# Shaping a nanobody interface against a DUF4019 domain protein

The target is a DUF4019 domain-containing protein from the Telluria group: MKALSSLVLSAACLFSAAAGAANAPEVDDAQKAAQSWLAVADPGNYASTWDGAAKLFQHGVSKEEWVKALSSLRPGLGQVNSRKLKSGQYSKSLPGLPDGDYVIVQYDTEFEKRAKSIETVTLLREADGAWRVAGYFIN

The starting binder is a nanobody of 117 residues, numbered sequentially rather than by an antibody scheme: QLQLVESGGGLVQAGGSLRLSCTASGSVSLMGWFRQGPGKEREFVAYIAGYRGTTYYADSVKGRFTISRDNAKNTLYLQMNSLKSEDTAVYYCAARRIPLNPGSAVWGKGTRVTVSS

A model of the two together, with the target as the first chain:
Amino acid sequence: MKALSSLVLSAACLFSAAAGAANAPEVDDAQKAAQSWLAVADPGNYASTWDGAAKLFQHGVSKEEWVKALSSLRPGLGQVNSRKLKSGQYSKSLPGLPDGDYVIVQYDTEFEKRAKSIETVTLLREADGAWRVAGYFIN
Amino acid sequence: QLQLVESGGGLVQAGGSLRLSCTASGSVSLMGWFRQGPGKEREFVAYIAGYRGTTYYADSVKGRFTISRDNAKNTLYLQMNSLKSEDTAVYYCAARRIPLNPGSAVWGKGTRVTVSS
């Protein structure tokens, strides 16, 4: 069996190893968009996070399904006690996604009910130049 | 868990057509086709967002390839027309269950397409 999924992790994980490395201008702009989006997600405004997401994201999942997904995930974690930027990486391609301008932002996040988590927010630059969320994942 | 099975690859003469299929073992929200030619890196071919059916194509295949899916059957299709020798590659299906982690995809084993001149 060919394990082709290994390409997903190798491309994203290897480039930004250094904490505190200087960020490309794209990373800074995307990071700000991620923070704004997370500020909507944290109090439970999940429908609004869908409204503010990239079209690629919106076309891949309905608002109803997204709200169900976040409603099954975030309440069990409790409120955010701290969130610290861990890394940001720019890429023209991500495995399994169309080519585009992407930034992968990771945060070291302490939730009330889970002290050590990594939040990963994927941002896509859309045609109007704005960075919008195309993915959200919590380890 | 989630598994993808491609079919439909084969040998075809330039100018010909092939239709690839990819069936997912469960419900998935995003699906696409990628390919890897001999000695080359894997590249994006076509993508479809299952909820709204919006399609995306690489410039090299635009106008010649058509992606589609049957959400009820969890099956993705790629109709390839006007094939050229540069389309020779192993074609991979990729899918996601929920876009909570767009950096994570499940891949099929691939199906080989050879275009002879």
């Amino acid at each position: 069996m060919k394990a082709l999924s290994s390409l997903v992790l190798s491309a994203a994980c290897l480039f930004s190893a250094a904490a505190g490395a200087a960020n490309a201008p794209e990373v800074d702009d995307a990071q700000k968009a991620a923070q704004s989006w997370l500020a909507v997600a944290d109090p439970g405004n999940y429908a609004s996070t869908w409204d503010g997401a990239a079209k690629l994201f919106q076309h891949g999942v309905s608002k109803e399904e997204w709200v169900k997904a976040l409603s099954s995930l975030r309440p069990g974690l409790g409120q955010v006690n701290s969130r610290k930027l861990k890394s940001g990486q720019y890429s023209k391609s991500l495995p399994g996604l169309p080519d585009g301008d992407y930034v992968i932002v990771q945060y070291d996040t302490e939730f009330e009910k889970r002290a050590k988590s990594i939040e990963t927010v994927t941002l896509l630059r859309e045609a109007d130049g704005a960075w919008r969320v195309a993915g959200y994942f919590i380890n | 868990q989630l598994q993808l099975v491609e079919s439909g690859g084969g040998l075809v003469q330039a100018g010909g057509s092939l239709r690839l299929s990819c069936t997912a073992s469960g419900s998935v929200s995003l699906m696409g086709w990628f390919r890897q030619g001999p000695g080359k890196e894997r590249e994006f071919v076509a993508y479809i967002a299952g909820y709204r059916g919006t399609t995306y194509y690489a410039d090299s295949v635009k106008g010649r390839f058509t992606i589609s899916r049957d959400n009820a059957k969890n099956t993705l299709y790629l109709q390839m027309n006007s094939l050229k020798s540069e389309d020779t590659a192993v074609y991979y299906c990729a899918a996601r269950r929920i876009p909570l982690n767009p950096g994570s995809a499940v891949w099929g084993k691939g199906t080989r397409v050879t275009v002879s001149s």

The site has three parts. A helical stretch of the target around L56, H59 and G60 meets binder L30, A49, Y51, R52 and T54. The target loop from P95 to D99 lies against binder F34, F44, Y47, R96 and W107, while binder Y47 and Y56 each span both regions. Finally, binder residues 99 to 101 reach toward target W66 and the strand carrying Y136 and F137.

All structures and effects on binding described here are computed predictions rather than measurements. Each variant is made from, and compared with, the best design so far, called the working design.

## The edges of the interface

The first variant combines Y51→N, Y56→N and L100→I, and the predicted call is worse binding. In the starting design, Y51 rests on target V61 and S62, Y56 on target L56 and P98, and L100 on target W66, with a backbone hydrogen bond to target Y136. The variant cannot be placed reliably. Losing two aromatic surfaces is a plausible cause, but the three mutations cannot be separated.

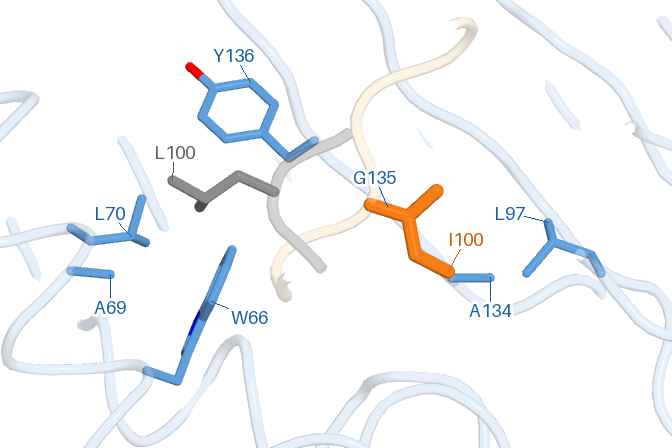
L100→I overlaid on the earlier pose near target W66, A69 and Y136, with the old side chain gray, the new one orange and target residues blue. The close-ups each come from a single predicted structure, whose polar contacts are dashed; only those that persist from model to model count as bonds in the text.

For A105→R, the predicted effect on binding is strongly unfavorable. The alanine only grazes target P95 and G96, and with arginine no dependable binding mode emerges. There may be too little room beside this loop for a long, charged side chain.

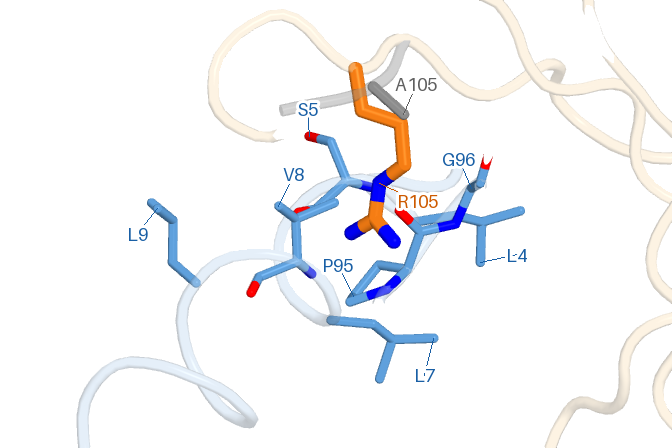
A105→R overlaid on the earlier pose, with target P95, G96 and residues near the target's N terminus.

## The helical face and its surroundings

In essence, L30→Y pushes predicted binding upward. Leucine touches only target G60. Tyrosine keeps that contact, adds packing against target L56 and hydrogen-bonds to the backbone of target L56 and F57, while binder Y51 gains contact with target H59 and G60. The target backbone here seems to reward a polar partner, which leucine cannot supply. This variant becomes the working design.

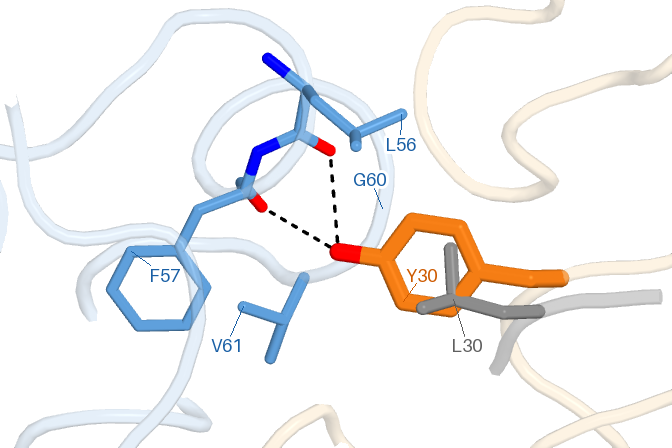
L30→Y beside target L56, F57, G60 and V61.

Against that new baseline, Y30→N, G50→R and Y56→P together raise predicted affinity greatly. The smaller N30 retains a hydrogen bond to the backbone of target L56. Where G50 scarcely reaches target H59, R50 forms a backbone hydrogen bond with it, lies against target G60 and makes a salt bridge to target E65. P56 keeps the contact with target P98 but gives up target L56. This variant alone cannot apportion the gain, and all three mutations are carried forward.

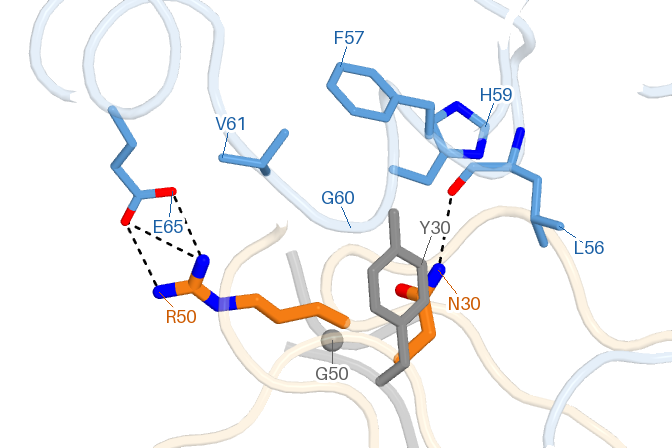
Y30→N and G50→R with target L56, H59, G60 and E65.

For Y47→F, Y51→F and A105→T, the computed verdict is no real difference. Both phenylalanines reproduce the contacts of the tyrosines, suggesting that the rings matter more than their hydroxyls. T105 adds a hydrogen bond to the backbone of target P95 and contact with target G96, while binder P102 leaves target F137. The mutations are not kept.

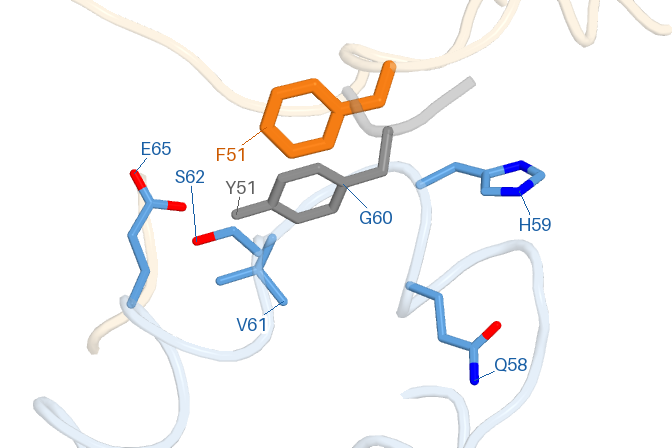
Y51→F against target Q58 to S62 and E65.

The prediction for N30→Y, R50→G and I98→Y is strongly unfavorable to binding. Y30 still bonds to the backbone of target L56, but G50 loses the arginine's contacts, including its salt bridge. Binder I98 only skims target V61, and Y98 finds no stable partner. The whole pose also shifts, so the loss cannot be assigned to any single contact.

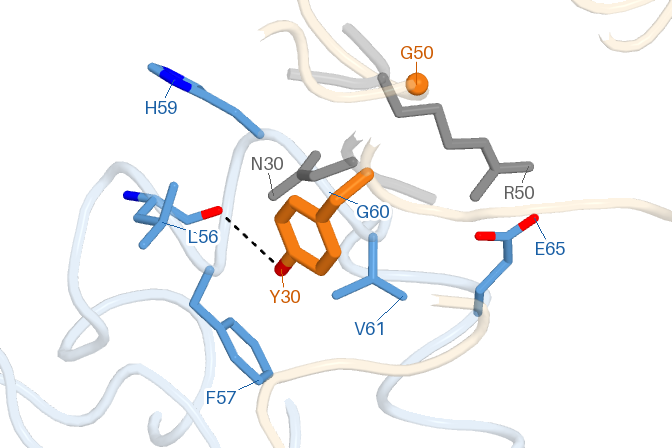
N30→Y and R50→G with target L56, H59, G60 and E65.

Put simply, A105→W drives modelled binding sharply downward. Alanine's light touch on target P95 and G96 gives way to a complex with no trustworthy arrangement. Arginine and tryptophan differ chemically but are both large, whereas threonine is tolerated in combination, so size is the likeliest limit.

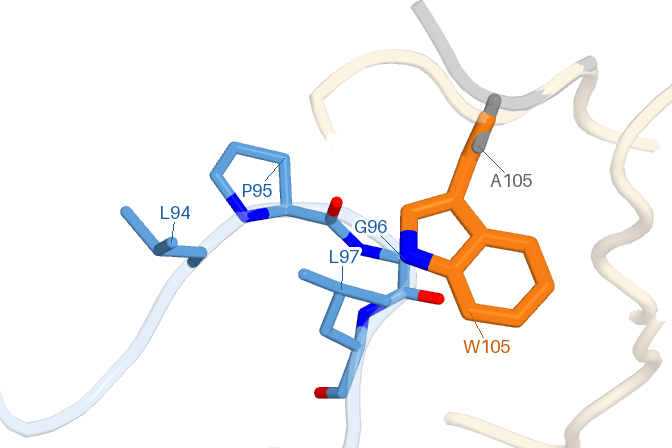
A105→W overlaid on the earlier pose beside target L94 to L97.

Relative to the working design, R50→F lowers predicted affinity greatly. Phenylalanine hardly meets target H59 and replaces none of arginine's interactions with target H59, G60 and E65. Binder S29 and N30 also lose their hydrogen bonds to the target backbone, which suggests that the rigid ring disturbs its neighbours as well.

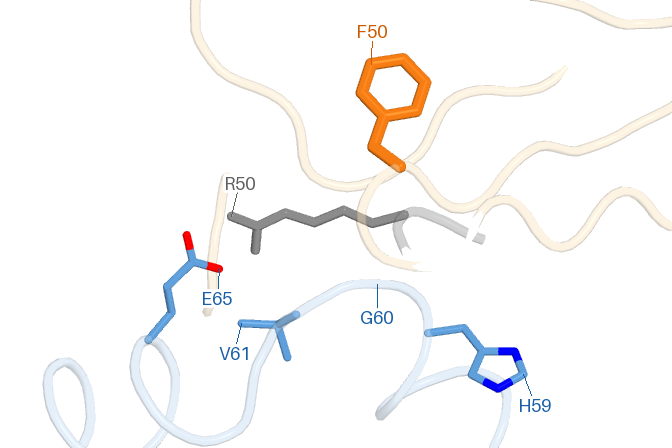
R50→F near target H59, G60, V61 and E65.

With A49→N, T54→Y and P99→V, the call is weaker predicted binding. N49 preserves alanine's packing on target H59 and adds a hydrogen bond to it. However, Y54 loses threonine's bond to that histidine, V99 loses proline's contact with target W66, and neither settles elsewhere on the target. These losses appear to outweigh the new bond.

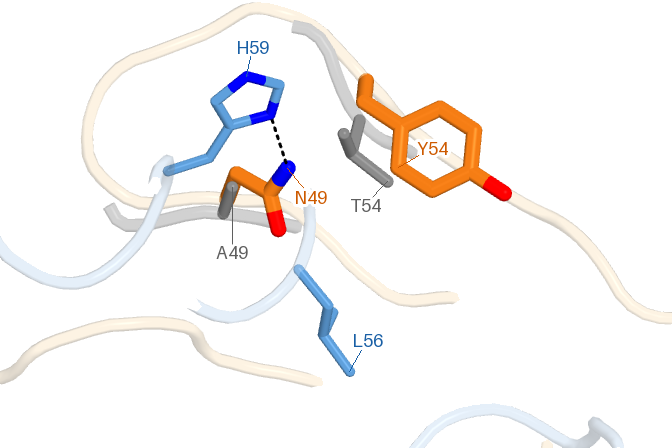
A49→N and T54→Y with target L56 and H59.

The computed effect of S29→H, Y51→Q and I98→Y on binding is highly unfavorable. H29 keeps serine's hydrogen bond to the backbone of target G60, and Y98 again lacks a lasting contact. Y51 lies along target H59 to S62 and bonds to the H59 backbone, whereas Q51 only brushes this stretch. Binder N30 and R50 lose their bonds to the target backbone too. Removal of the ring at 51 is a reasonable explanation, although it is not tested alone.

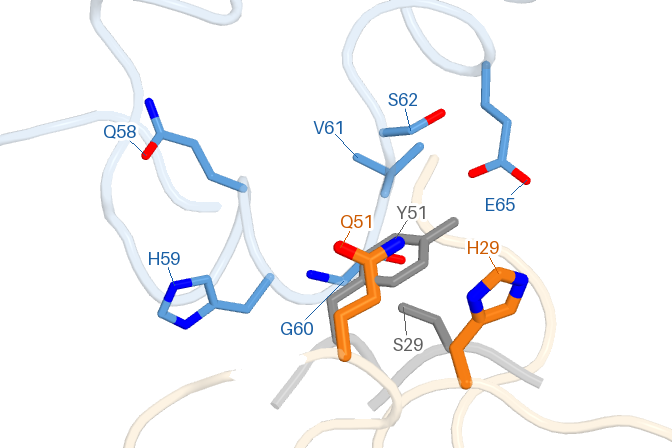
Y51→Q and S29→H beside target Q58 to S62 and E65.

Essentially, R50→G moves predicted binding neither up nor down. The salt bridge to target E65 disappears, but binder R52 takes over the backbone bond to target H59, and N30 switches its hydrogen bond from target L56 to G60. The salt bridge thus seems dispensable, and the penalty for phenylalanine more likely reflects a poorly fitting ring than a missing charge. The working design retains R50.

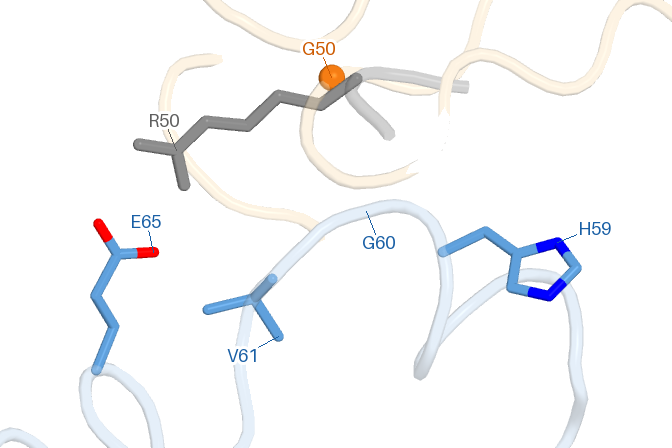
R50→G near target H59, G60, V61 and E65.

## Between the helical face and the target loop

With the working design as the baseline, Y47→N lowers expected affinity steeply. Tyrosine covers a hydrophobic patch formed by target L56, L97 and P98. Asparagine reaches only P98 of these, though it adds a hydrogen bond to the backbone of target G96. Binder F34 also parts from target L97, and N30 loses its backbone partner. A polar bond is apparently poor compensation for uncovering nonpolar surface.

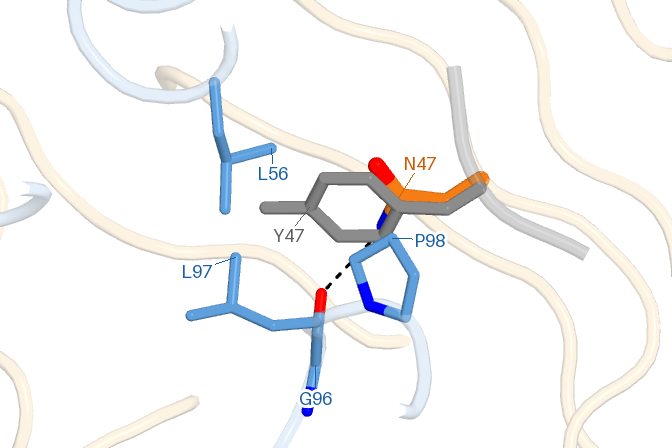
Y47→N with target L56, G96, L97 and P98.

For Y47→I, the modelled verdict is far worse binding. Isoleucine retains only target L97, the pose moves, and binder F34 and F44 lose contact with target L97 and P98, respectively. Hydrophobicity alone therefore seems insufficient. Given the tolerance of phenylalanine, the patch probably needs the reach and flat face of an aromatic ring.

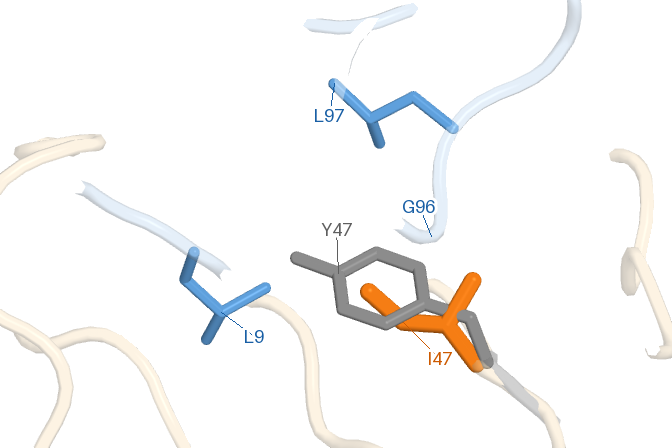
Y47→I, with the old binder overlaid on the new pose, near target L9, G96 and L97.

The effect of N30→F on binding is predicted to be very unfavorable. Phenylalanine sits against target L56 and G60, as tyrosine does, but its side chain cannot replace asparagine's hydrogen bond to the L56 backbone. Binder R50 also loses its hold on target H59 and G60. This points to hydrogen bonding, more than bulk, as the useful property at position 30.

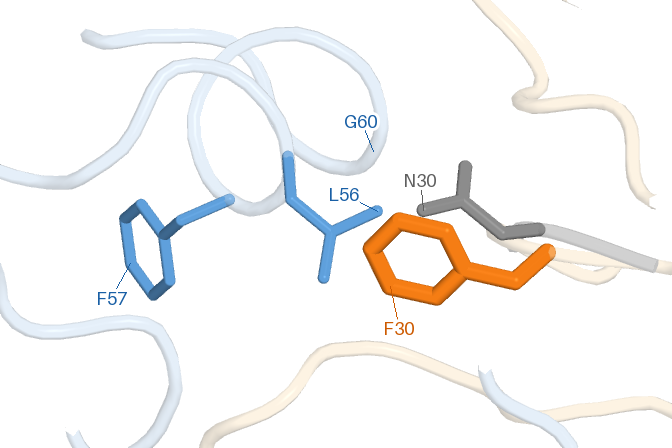
N30→F, with the old binder overlaid on the new pose, beside target L56, F57 and G60.

In short, P56→Y moves predicted binding upward. Proline touches only target P98, while the restored tyrosine also reaches target L56, probably covering the hydrophobic patch more completely. The earlier triple mutation thus seems to have succeeded despite its proline, showing how a favorable combination can hide a costly member. Y56 joins the working design.

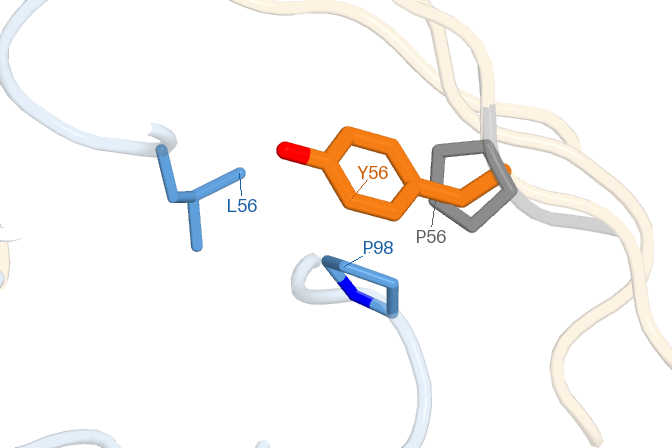
P56→Y with target L56 and P98.

## The strand and the helices

Compared with this working design, L100→F keeps predicted affinity near baseline. Leucine here contacts target A69. Phenylalanine adds target F57 and W66 and a backbone bond to target Y136, but binder S29, N30 and R50 lose their hydrogen bonds to the helical backbone. Gains and losses plausibly cancel, and L100 stays.

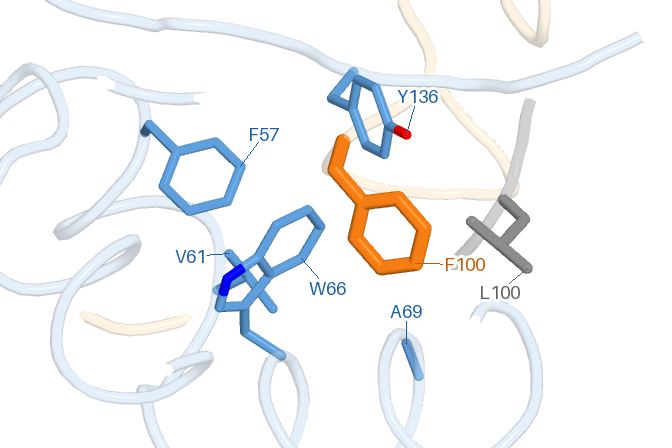
L100→F, with the old binder overlaid on the new pose, among target F57, W66, A69 and Y136.

For N30→L, the call is much weaker predicted binding. Leucine rests on target G60 and forfeits the hydrogen bond to the backbone of target L56. New contacts from binder P99, N101 and P102 do not make up the difference. Because this reversion is made alone, it directly supports asparagine over the starting residue.

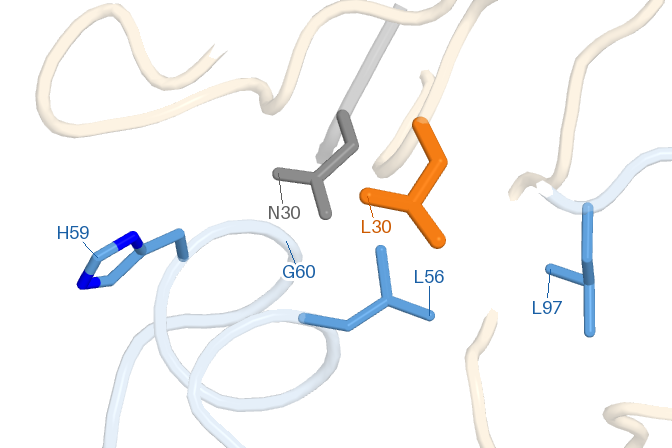
N30→L with target L56, H59, G60 and L97.

## The interface as a whole

The best design is the variant that restores Y56. It differs from the start only by L30→N and G50→R, and is predicted to bind far better, with a confidently modelled interface.

Its sequence is: QLQLVESGGGLVQAGGSLRLSCTASGSVSNMGWFRQGPGKEREFVAYIARYRGTTYYADSVKGRFTISRDNAKNTLYLQMNSLKSEDTAVYYCAARRIPLNPGSAVWGKGTRVTVSS

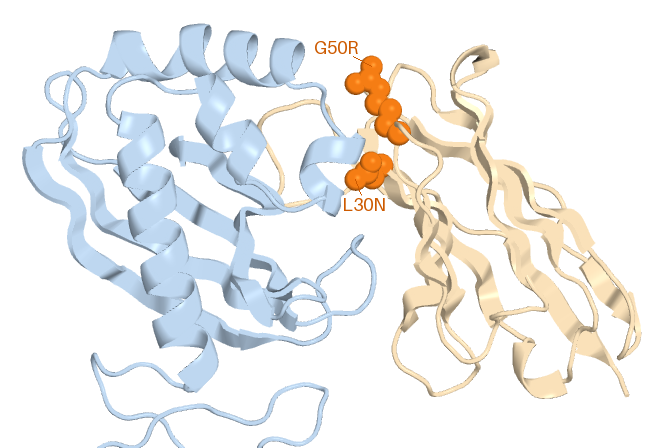
The final complex, with the target pale blue, the binder pale orange and the side chains that differ from the start as orange spheres.

Along the target's helical face, the predictions favor a hydrogen-bonding side chain at binder position 30, preferably asparagine, directed at the backbone of target L56. Leucine and phenylalanine are poor substitutes. An aromatic ring at binder 51 along target H59 to S62, and threonine at binder 54 beside target H59, also look worth keeping, although that evidence comes from combined mutations. Binder position 50 accepts arginine or glycine, but not phenylalanine.

Over target L56, L97 and P98, the predictions favor aromatic rings at binder 47 and 56, and disfavor the smaller replacements tried. Binder position 100 accommodates leucine or phenylalanine, while position 105, beside target P95 and G96, is best kept small, avoiding arginine and tryptophan. Overall, the modelled target prefers polar partners for its accessible helical backbone, flat aromatic cover for its hydrophobic patch and little bulk at the edge of its loop.